# Nanobody edits against a bacterial 4-fold beta flower domain-containing protein

Target sequence: MVKIDGNNVYRGAEKIGFISGNYIYDQDGDKAGYFEDNYIYDREGNRQAYIQEDYLESYSGSSSKVSLDKINESVEGGVLSEIGRCAVYLLLGD

Starting nanobody: QVQLVESGGGLVQAGGSLRLSCAASGATSIVLAYTWFRQAPGKEREFVAAVTVIGGSTTYLPSVKGRFTISRDNAKNTVYLQMSSLKPEDTAVYYCGGGRKLFAKSPGSVDYWGQGTQVTVSS

The predicted pose of the binder on its target:
């Protein structure tokens, strides 16, 4: 479970990253990745995942997908688009 | 479901080099990134390095950047940590981690752990 408060992302009391625009940063201030349209990219621009119907689907193999309901249970708070919440989930954790 | 087995640890002199291996098996297609963490006596597990499956993007703990290199052999399903210019403060048990998060720098974001391999750097 992670919580978004303002632009900051927490696990418990620990800040594990933050959001600036469509970019996701880790706890060290390094870019973790970004989202655009229904896609999530790592910091080098490799497309890592996308939303299709009710799932976040990964490009890494044949079976890696996570329901959006599961992600919404894992990422609490904040004002983010559906793809933005998925990006927090994928890039920083749950 | 996913098993991670580290090897390659040992005793090495300061300034020396060591290569750790992490063999991944089981349902590995669900793993999006692999990590190395380390734990020195009396301390919590500390992030060392991560590599993504797609694209091979890497991230390092600042204190090891330039000295350690994480890499992955997709054909062997094996992750490596090449350590060079080793210092006594690198002494720790090194753990391989994996999961569905790309840059899981917190231990709580890691889904699967290995049992660890000891690295001891003597002066």
């Amino acid at each position: 479970m992670v919580k978004i408060d303002g632009n900051n992302v927490y696990r418990g009391a620990e800040k594990i990253g933050f959001i600036s625009g469509n970019y996701i940063y880790d706890q060290d201030g390094d870019k973790a990745g970004y989202f655009e349209d229904n896609y999530i990219y790592d910091r080098e621009g490799n497309r890592q995942a996308y939303i299709q119907e009710d799932y976040l689907e990964s490009y890494s193999g044949s079976s890696s997908k996570v329901s959006l309901d599961k992600i919404n249970e894992s990422v609490e708070g904040g004002v983010l688009s559906e793809i933005g919440r998925c990006a927090v989930y994928l890039l920083l954790g749950d | 479901q996913v098993q991670l087995v580290e090897s390659g640890g040992g005793l090495v002199q300061a300034g020396g080099s060591l290569r750790l291996s992490c063999a991944a098996s089981g349902a590995t297609s669900i793993v999006l990134a692999y990590t190395w963490f380390r734990q020195a006596p009396g301390k919590e597990r500390e992030f060392v390095a991560a590599v993504t499956v797609i694209g091979g993007s890497t991230t390092y703990l600042p204190s090891v950047k330039g000295r350690f290199t994480i890499s992955r052999d997709n054909a062997k399903n094996t992750v490596y940590l090449q350590m060079s210019s080793l210092k006594p403060e690198d002494t720790a048990v090194y753990y391989c981690g994996g999961g569905r998060k790309l840059f899981a720098k917190s231990p709580g974001s890691v889904d699967y752990w290995g049992q660890g391999t000891q690295v001891t750097v003597s002066s």

The site on this bacterial protein combined a hydrophobic helical stretch, Y89 to L92, with strands and loops rich in polar residues. The nanobody's CDR3 lay against that stretch and reached target R11, D26, D28 and D94. CDR2 met target D42 to Q48 and Y59, while CDR1 sat by target S58 and S63. Residues are numbered sequentially along each chain, not by an antibody scheme.

All structures and binding effects described here were predicted, not measured. Each mutant was built on the incumbent, the best design up to that point.

## I to F at position 54, K to G at position 101

In CDR2, I54 rested against target Q48, Y59 and S60. In CDR3, K101 lay along target Y89 and G93 and formed a salt bridge with D94. In silico, this mutant's affinity fell far below the incumbent's. It could not be placed reliably on the target, and neither edit could be blamed alone.

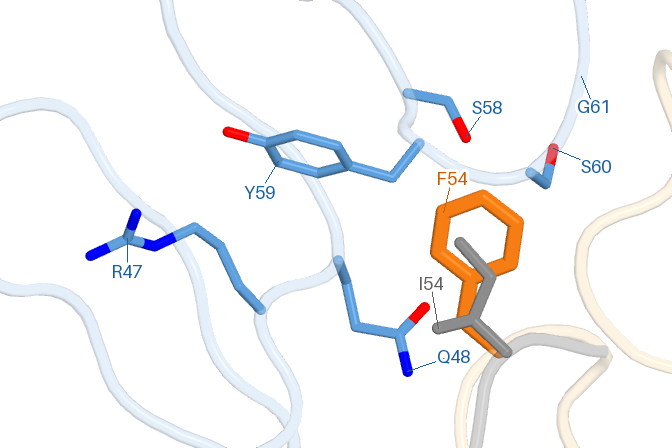
I to F at position 54, overlaid on the earlier pose, with the old side chain gray, the new one orange and target residues, including Q48, Y59 and S60, blue. In every panel, a dashed line is a polar contact in that particular model; the text goes by what most predictions agree on, which may be fewer bonds.

## K to Q at position 101, L to V at position 102

Binder K101 paired with target D94, while L102 nestled against target Q48, L90 and L91. With both edits, the nanobody was predicted to be a much looser partner. No dependable pose emerged. Losing the charge, shortening the hydrophobic side chain, or both may have been responsible.

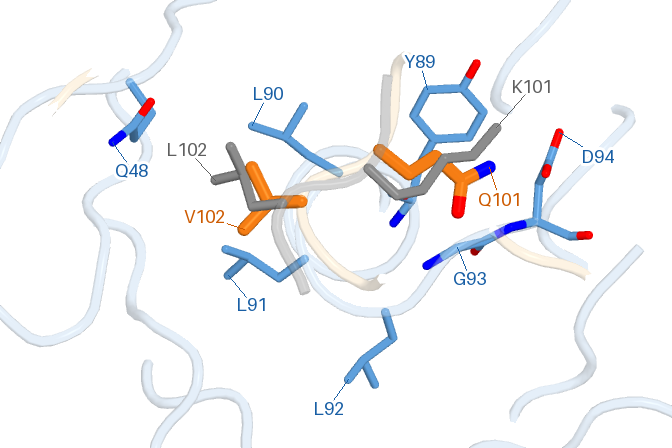
K to Q at position 101 and L to V at position 102, overlaid on the earlier pose near target L90, L91 and D94.

## L to F at position 32, T to S at position 59

L32 in CDR1 touched target S58, and T59 in CDR2 hydrogen-bonded to target R43. Together, the edits shifted modelled binding sharply for the worse. The new contacts were uncertain, leaving crowding by the phenyl ring as just one possibility.

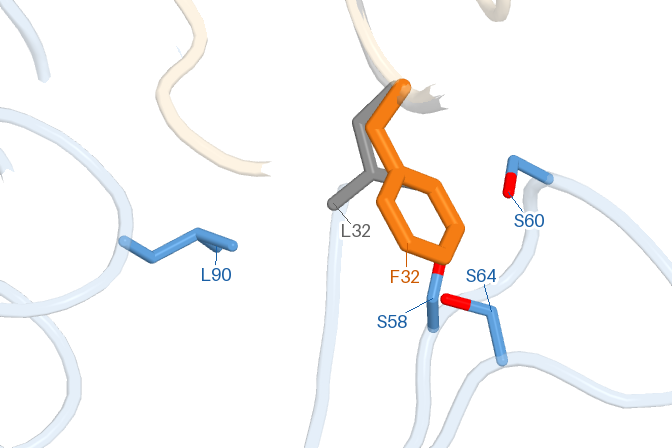
L to F at position 32, overlaid on the earlier pose near target S58, S60 and L90.

## S to N at position 29, S to E at position 57

S29 in CDR1 hydrogen-bonded to target S63, and S57 in CDR2 to target D42 and E44. The prediction marked the pair as strongly affinity-reducing, with no trustworthy pose. Those target acids may have repelled the glutamate, although that edit was not tested alone.

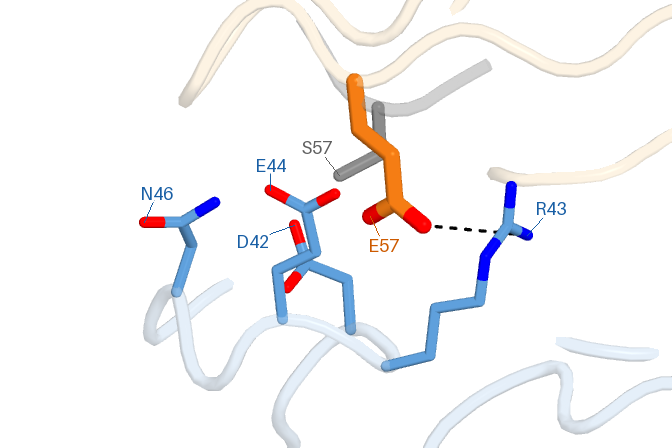
S to E at position 57, beside target D42, R43 and E44.

## T to A at position 58

T58 in CDR2 hydrogen-bonded through its backbone to target R43. Predicted affinity after the edit was essentially unchanged, and the incumbent stayed. Alanine kept the same bond, suggesting that the threonine side chain contributed little.

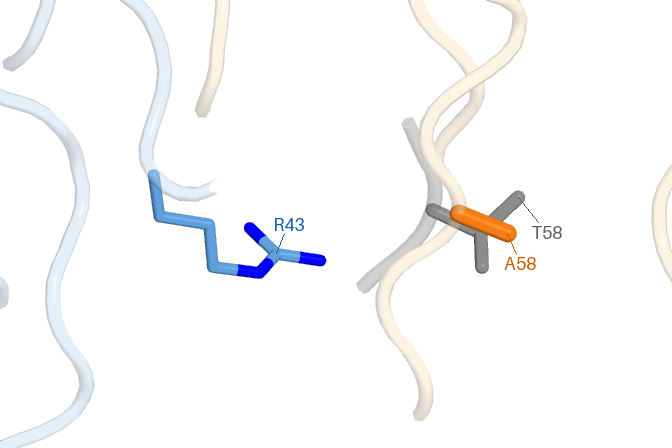
T to A at position 58, beside target R43.

## I to W at position 30

I30 in CDR1 only grazed target S63 and S64. The mutant's computed affinity declined relative to the incumbent's. Its placement was uncertain, but the bulky indole may have fitted poorly against this polar loop.

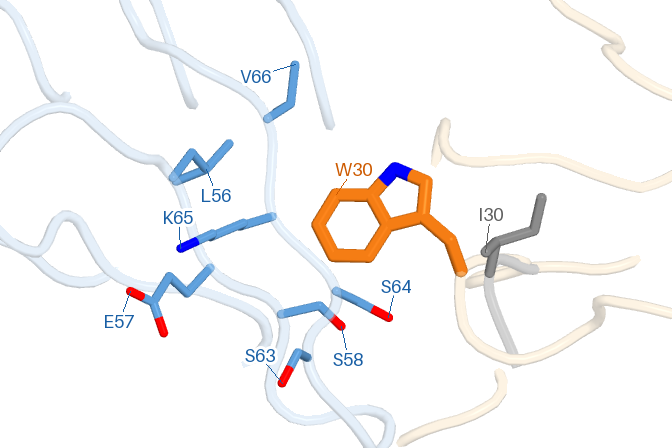
I to W at position 30, near target S58, S63 and S64.

## K to H at position 101

Binder K101 lay against target Y89 and G93 and bridged to D94. With histidine there, the nanobody was predicted to be a tighter partner, and it became the incumbent.

H101 preserved the packing, replaced the salt bridge with a hydrogen bond to target D94, and bonded to the backbone of target Y89. Nearby, binder F103 gained a backbone bond with target L91, although binder L32 and S57 lost contacts. A compact ring able to both pack and hydrogen-bond apparently suited this spot better than a flexible charge.

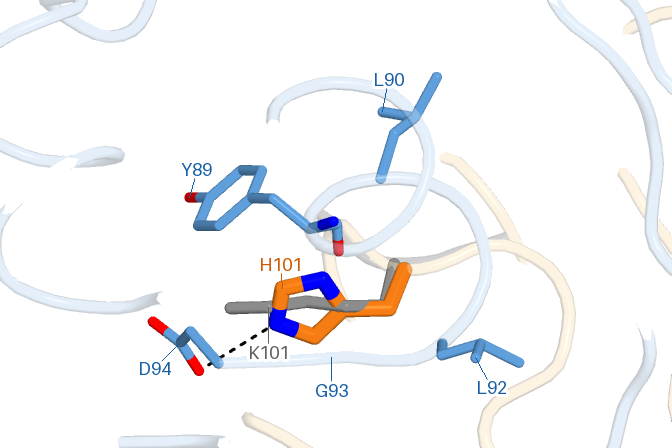
K to H at position 101, beside target Y89, G93 and D94.

## K to Y at position 105, S to H at position 109

In CDR3, K105 formed salt bridges with target D26, D28 and D30, while S109 bonded to target R11 and the L92 backbone. Placed in the incumbent, these edits moved predicted binding far in the unfavorable direction. The pose was unresolved. Removing a positive charge from an acidic patch was a plausible cause, as was added bulk at 109.

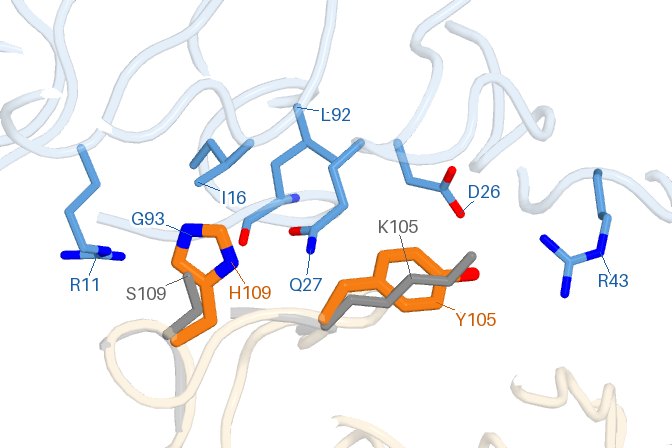
K to Y at position 105 and S to H at position 109, overlaid on the earlier pose near target R11, D26 and L92.

## L to E at position 32

Binder L32 now only brushed target S58, S60 and L90. The edit was computed to be strongly affinity-reducing and gave no reliable complex. Placing a carboxylate near target L90 may have carried a desolvation cost that leucine avoided.

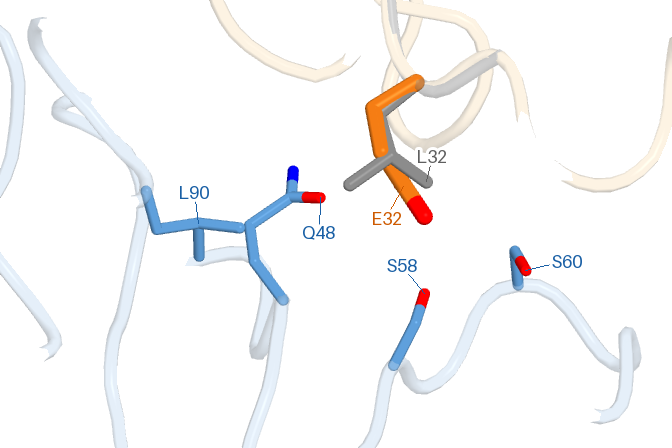
L to E at position 32, overlaid on the earlier pose near target S58, S60 and L90.

## G to S at position 108

G108 in CDR3 made a backbone hydrogen bond to target R11. Predicted affinity improved after the edit, which was carried forward. Serine also bonded to R11. Elsewhere, binder L32 and S57 recovered their lost contacts, while other interactions lapsed, including the bridge from binder K105 to target D30. Serine may have steadied the loop, being less flexible than glycine.

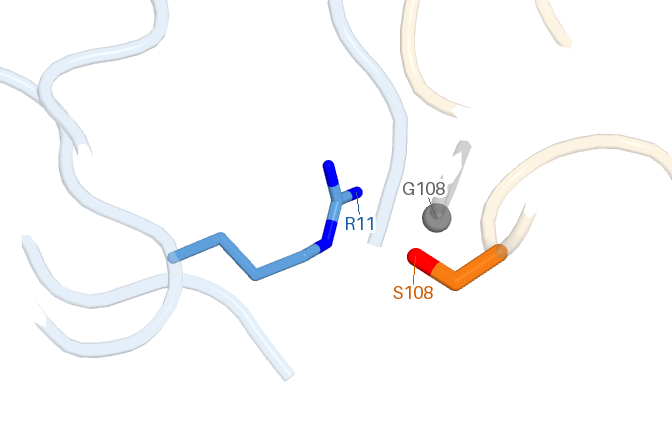
G to S at position 108, beside target R11.

## S to V at position 106

S106 in CDR3 made only glancing contact with target R11. In silico, the mutant's affinity dropped far below the incumbent's. Valine settled against R11, binder K105 lost its contact with target Q27, and binder T59 regained a bond to target R43. These modest changes did not explain so large a loss.

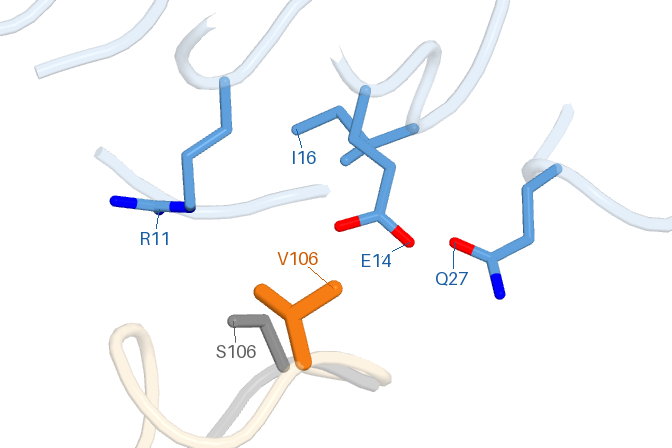
S to V at position 106, near target R11, E14 and Q27.

## F to V at position 103

F103 in CDR3 leaned on target A32 and shared a backbone hydrogen bond with target L91. With valine, the nanobody was predicted to be about as tight a partner, so phenylalanine stayed. V103 kept the backbone bond and touched target D26, A32, L91 and L92, amid gains and losses elsewhere. An aromatic ring seemed dispensable here.

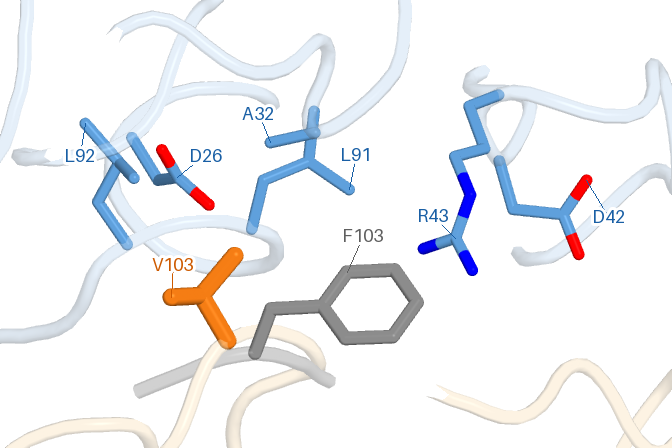
F to V at position 103, near target D26, A32, L91 and L92.

## S to D at position 57, S to W at position 108

Binder S57 bonded to target D42 and E44, and binder S108 to target R11. These edits shifted modelled binding steeply downward and left the pose in doubt. Repulsion between acids could again have contributed, but so could a large ring in place of a small loop residue.

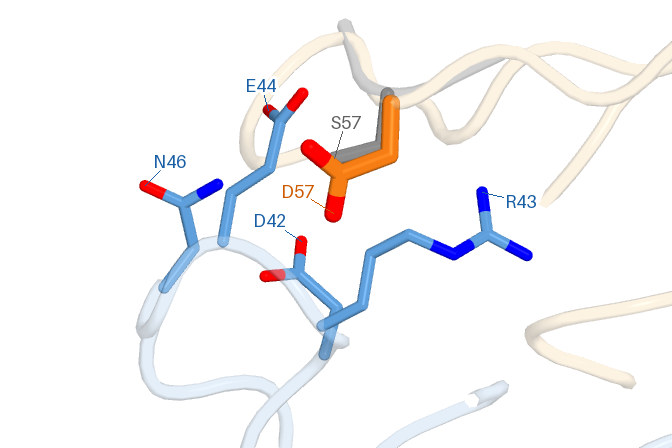
S to D at position 57, overlaid on the earlier pose near target D42 and E44.

## T to V at position 52, I to R at position 54

In CDR2, T52 skimmed target D42 and Q48, while I54 lay against target Q48, Y59 and S60. The prediction classed the pair as affinity-enhancing, and both edits were kept.

V52 remained a marginal contact. R54 retained the backbone bond to target Q48 and the packing against Q48 and Y59, lost S60, and added a hydrogen bond to the backbone of target R47. Arginine's long stem and polar tip may have suited this surface, but neither edit was isolated.

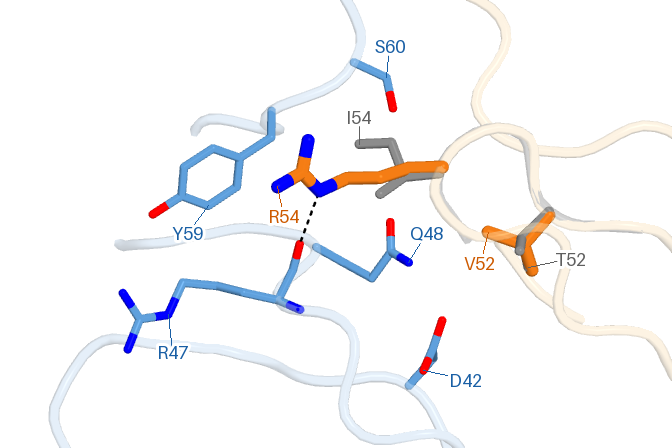
T to V at position 52 and I to R at position 54, near target R47, Q48 and Y59.

## H to W at position 101

Binder H101 sat against target Y89, G93 and D94, bonding to D94 and the Y89 backbone. Computed affinity after the edit was greatly reduced, and no convincing pose was found. Tryptophan was probably too large to reproduce histidine's bonding geometry.

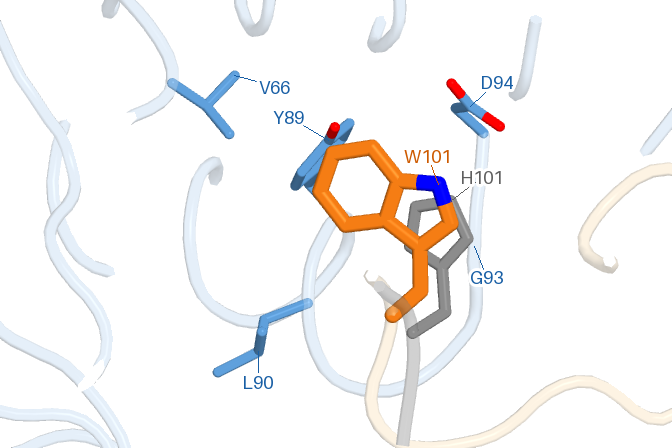
H to W at position 101, overlaid on the earlier pose near target Y89, G93 and D94.

## L to G at position 32

Binder L32 rested on target S58. The mutant's modelled affinity fell far short of the incumbent's, with no settled placement. Taken with the glutamate result, this suggested that leucine filled space or supported the binding loops more than its sparse contacts implied.

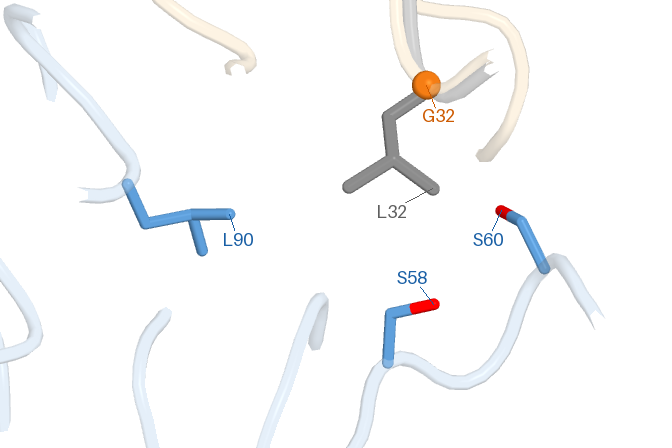
L to G at position 32, overlaid on the earlier pose near target S58, S60 and L90.

## H to M at position 101

Binder H101 supplied both packing and hydrogen bonds at target Y89 and D94. With methionine, the nanobody was expected to be a far looser partner. Its contacts could not be assigned, but methionine's side chain cannot donate hydrogen bonds, so packing alone was probably insufficient.

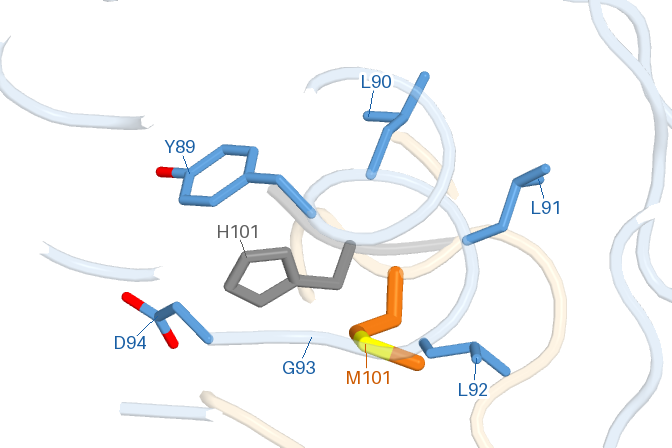
H to M at position 101, beside target Y89, G93 and D94.

## F to Y at position 103

Binder F103 now touched target A32 and R43, alongside its backbone bond with L91. The edit shifted predicted binding unfavorably. Tyrosine kept those contacts and added packing against L91. Binder T59 regained its bond to target R43, but binder S57 lost its bonds to target D42 and E44. Accommodating the hydroxyl may have disturbed neighboring CDR2.

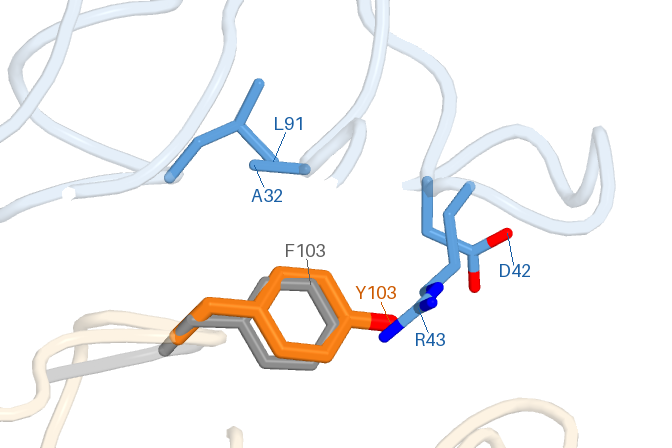
F to Y at position 103, near target A32, D42, R43 and L91.

## F to H at position 103, S to D at position 106

Binder F103 lay against target A32 and R43, and binder S106 by now hydrogen-bonded to target R11. The pair was predicted to be strongly affinity-reducing. No credible pose resulted. A more polar ring at 103 or a new acid near the target's acidic patch could each have contributed.

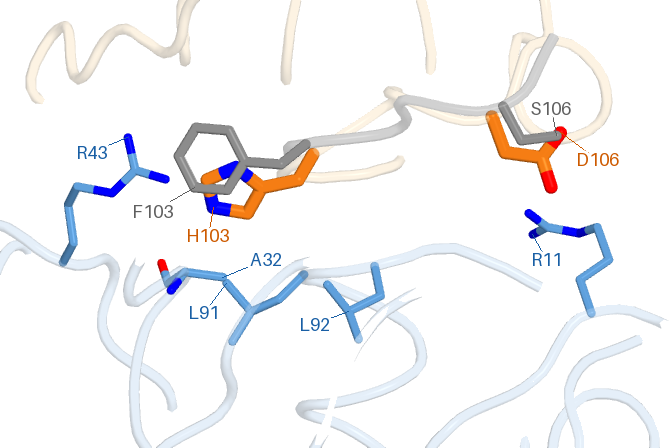
F to H at position 103 and S to D at position 106, overlaid on the earlier pose near target R11, A32 and R43.

## The final design and what the predictions favored

The best design carried T to V at position 52, I to R at position 54, K to H at position 101 and G to S at position 108. Its predicted binding was far better than the starting nanobody's, and its interface was modelled with confidence.

Final sequence: QVQLVESGGGLVQAGGSLRLSCAASGATSIVLAYTWFRQAPGKEREFVAAVVVRGGSTTYLPSVKGRFTISRDNAKNTVYLQMSSLKPEDTAVYYCGGGRHLFAKSPSSVDYWGQGTQVTVSS

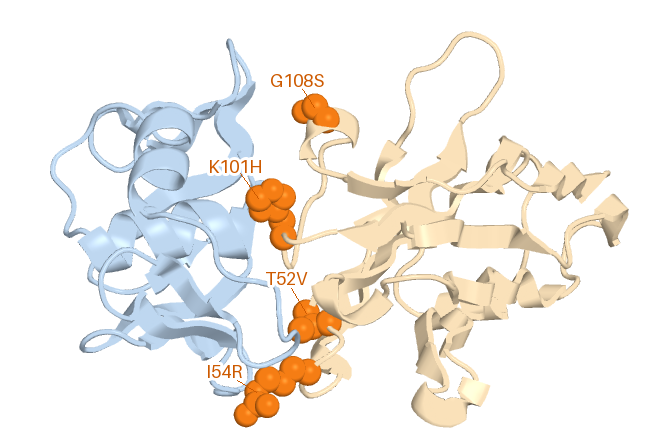
The final complex, with the target pale blue, the binder pale orange and side chains differing from the start as orange spheres.

The predictions favored a CDR3 seated along target Y89 to D94, with backbone hydrogen bonds from binder positions 102 and 103. Histidine was the best residue tried at 101, where tryptophan and methionine fared poorly. L102 supplied hydrophobic packing, though it was never edited alone. Position 103 accepted nonpolar phenylalanine or valine more readily than tyrosine.

Around that core, the favored binder kept K105 facing target D26 and D28, and small, polar serines at 106, 108 and 109 facing target R11. In CDR2, it combined V52 with R54, which lay along target R47, Q48 and Y59, and offered the S57 hydroxyl to target D42 and E44. Position 58 bonded through its backbone and tolerated alanine. In CDR1, leucine was preferred at 32 despite its light contact.

The predictions also argued against tryptophan at binder position 30, glutamate or glycine at 32, and valine at 106. Acids at 57 and loss of the charge at 105 looked worth avoiding too, though that evidence came only from paired edits.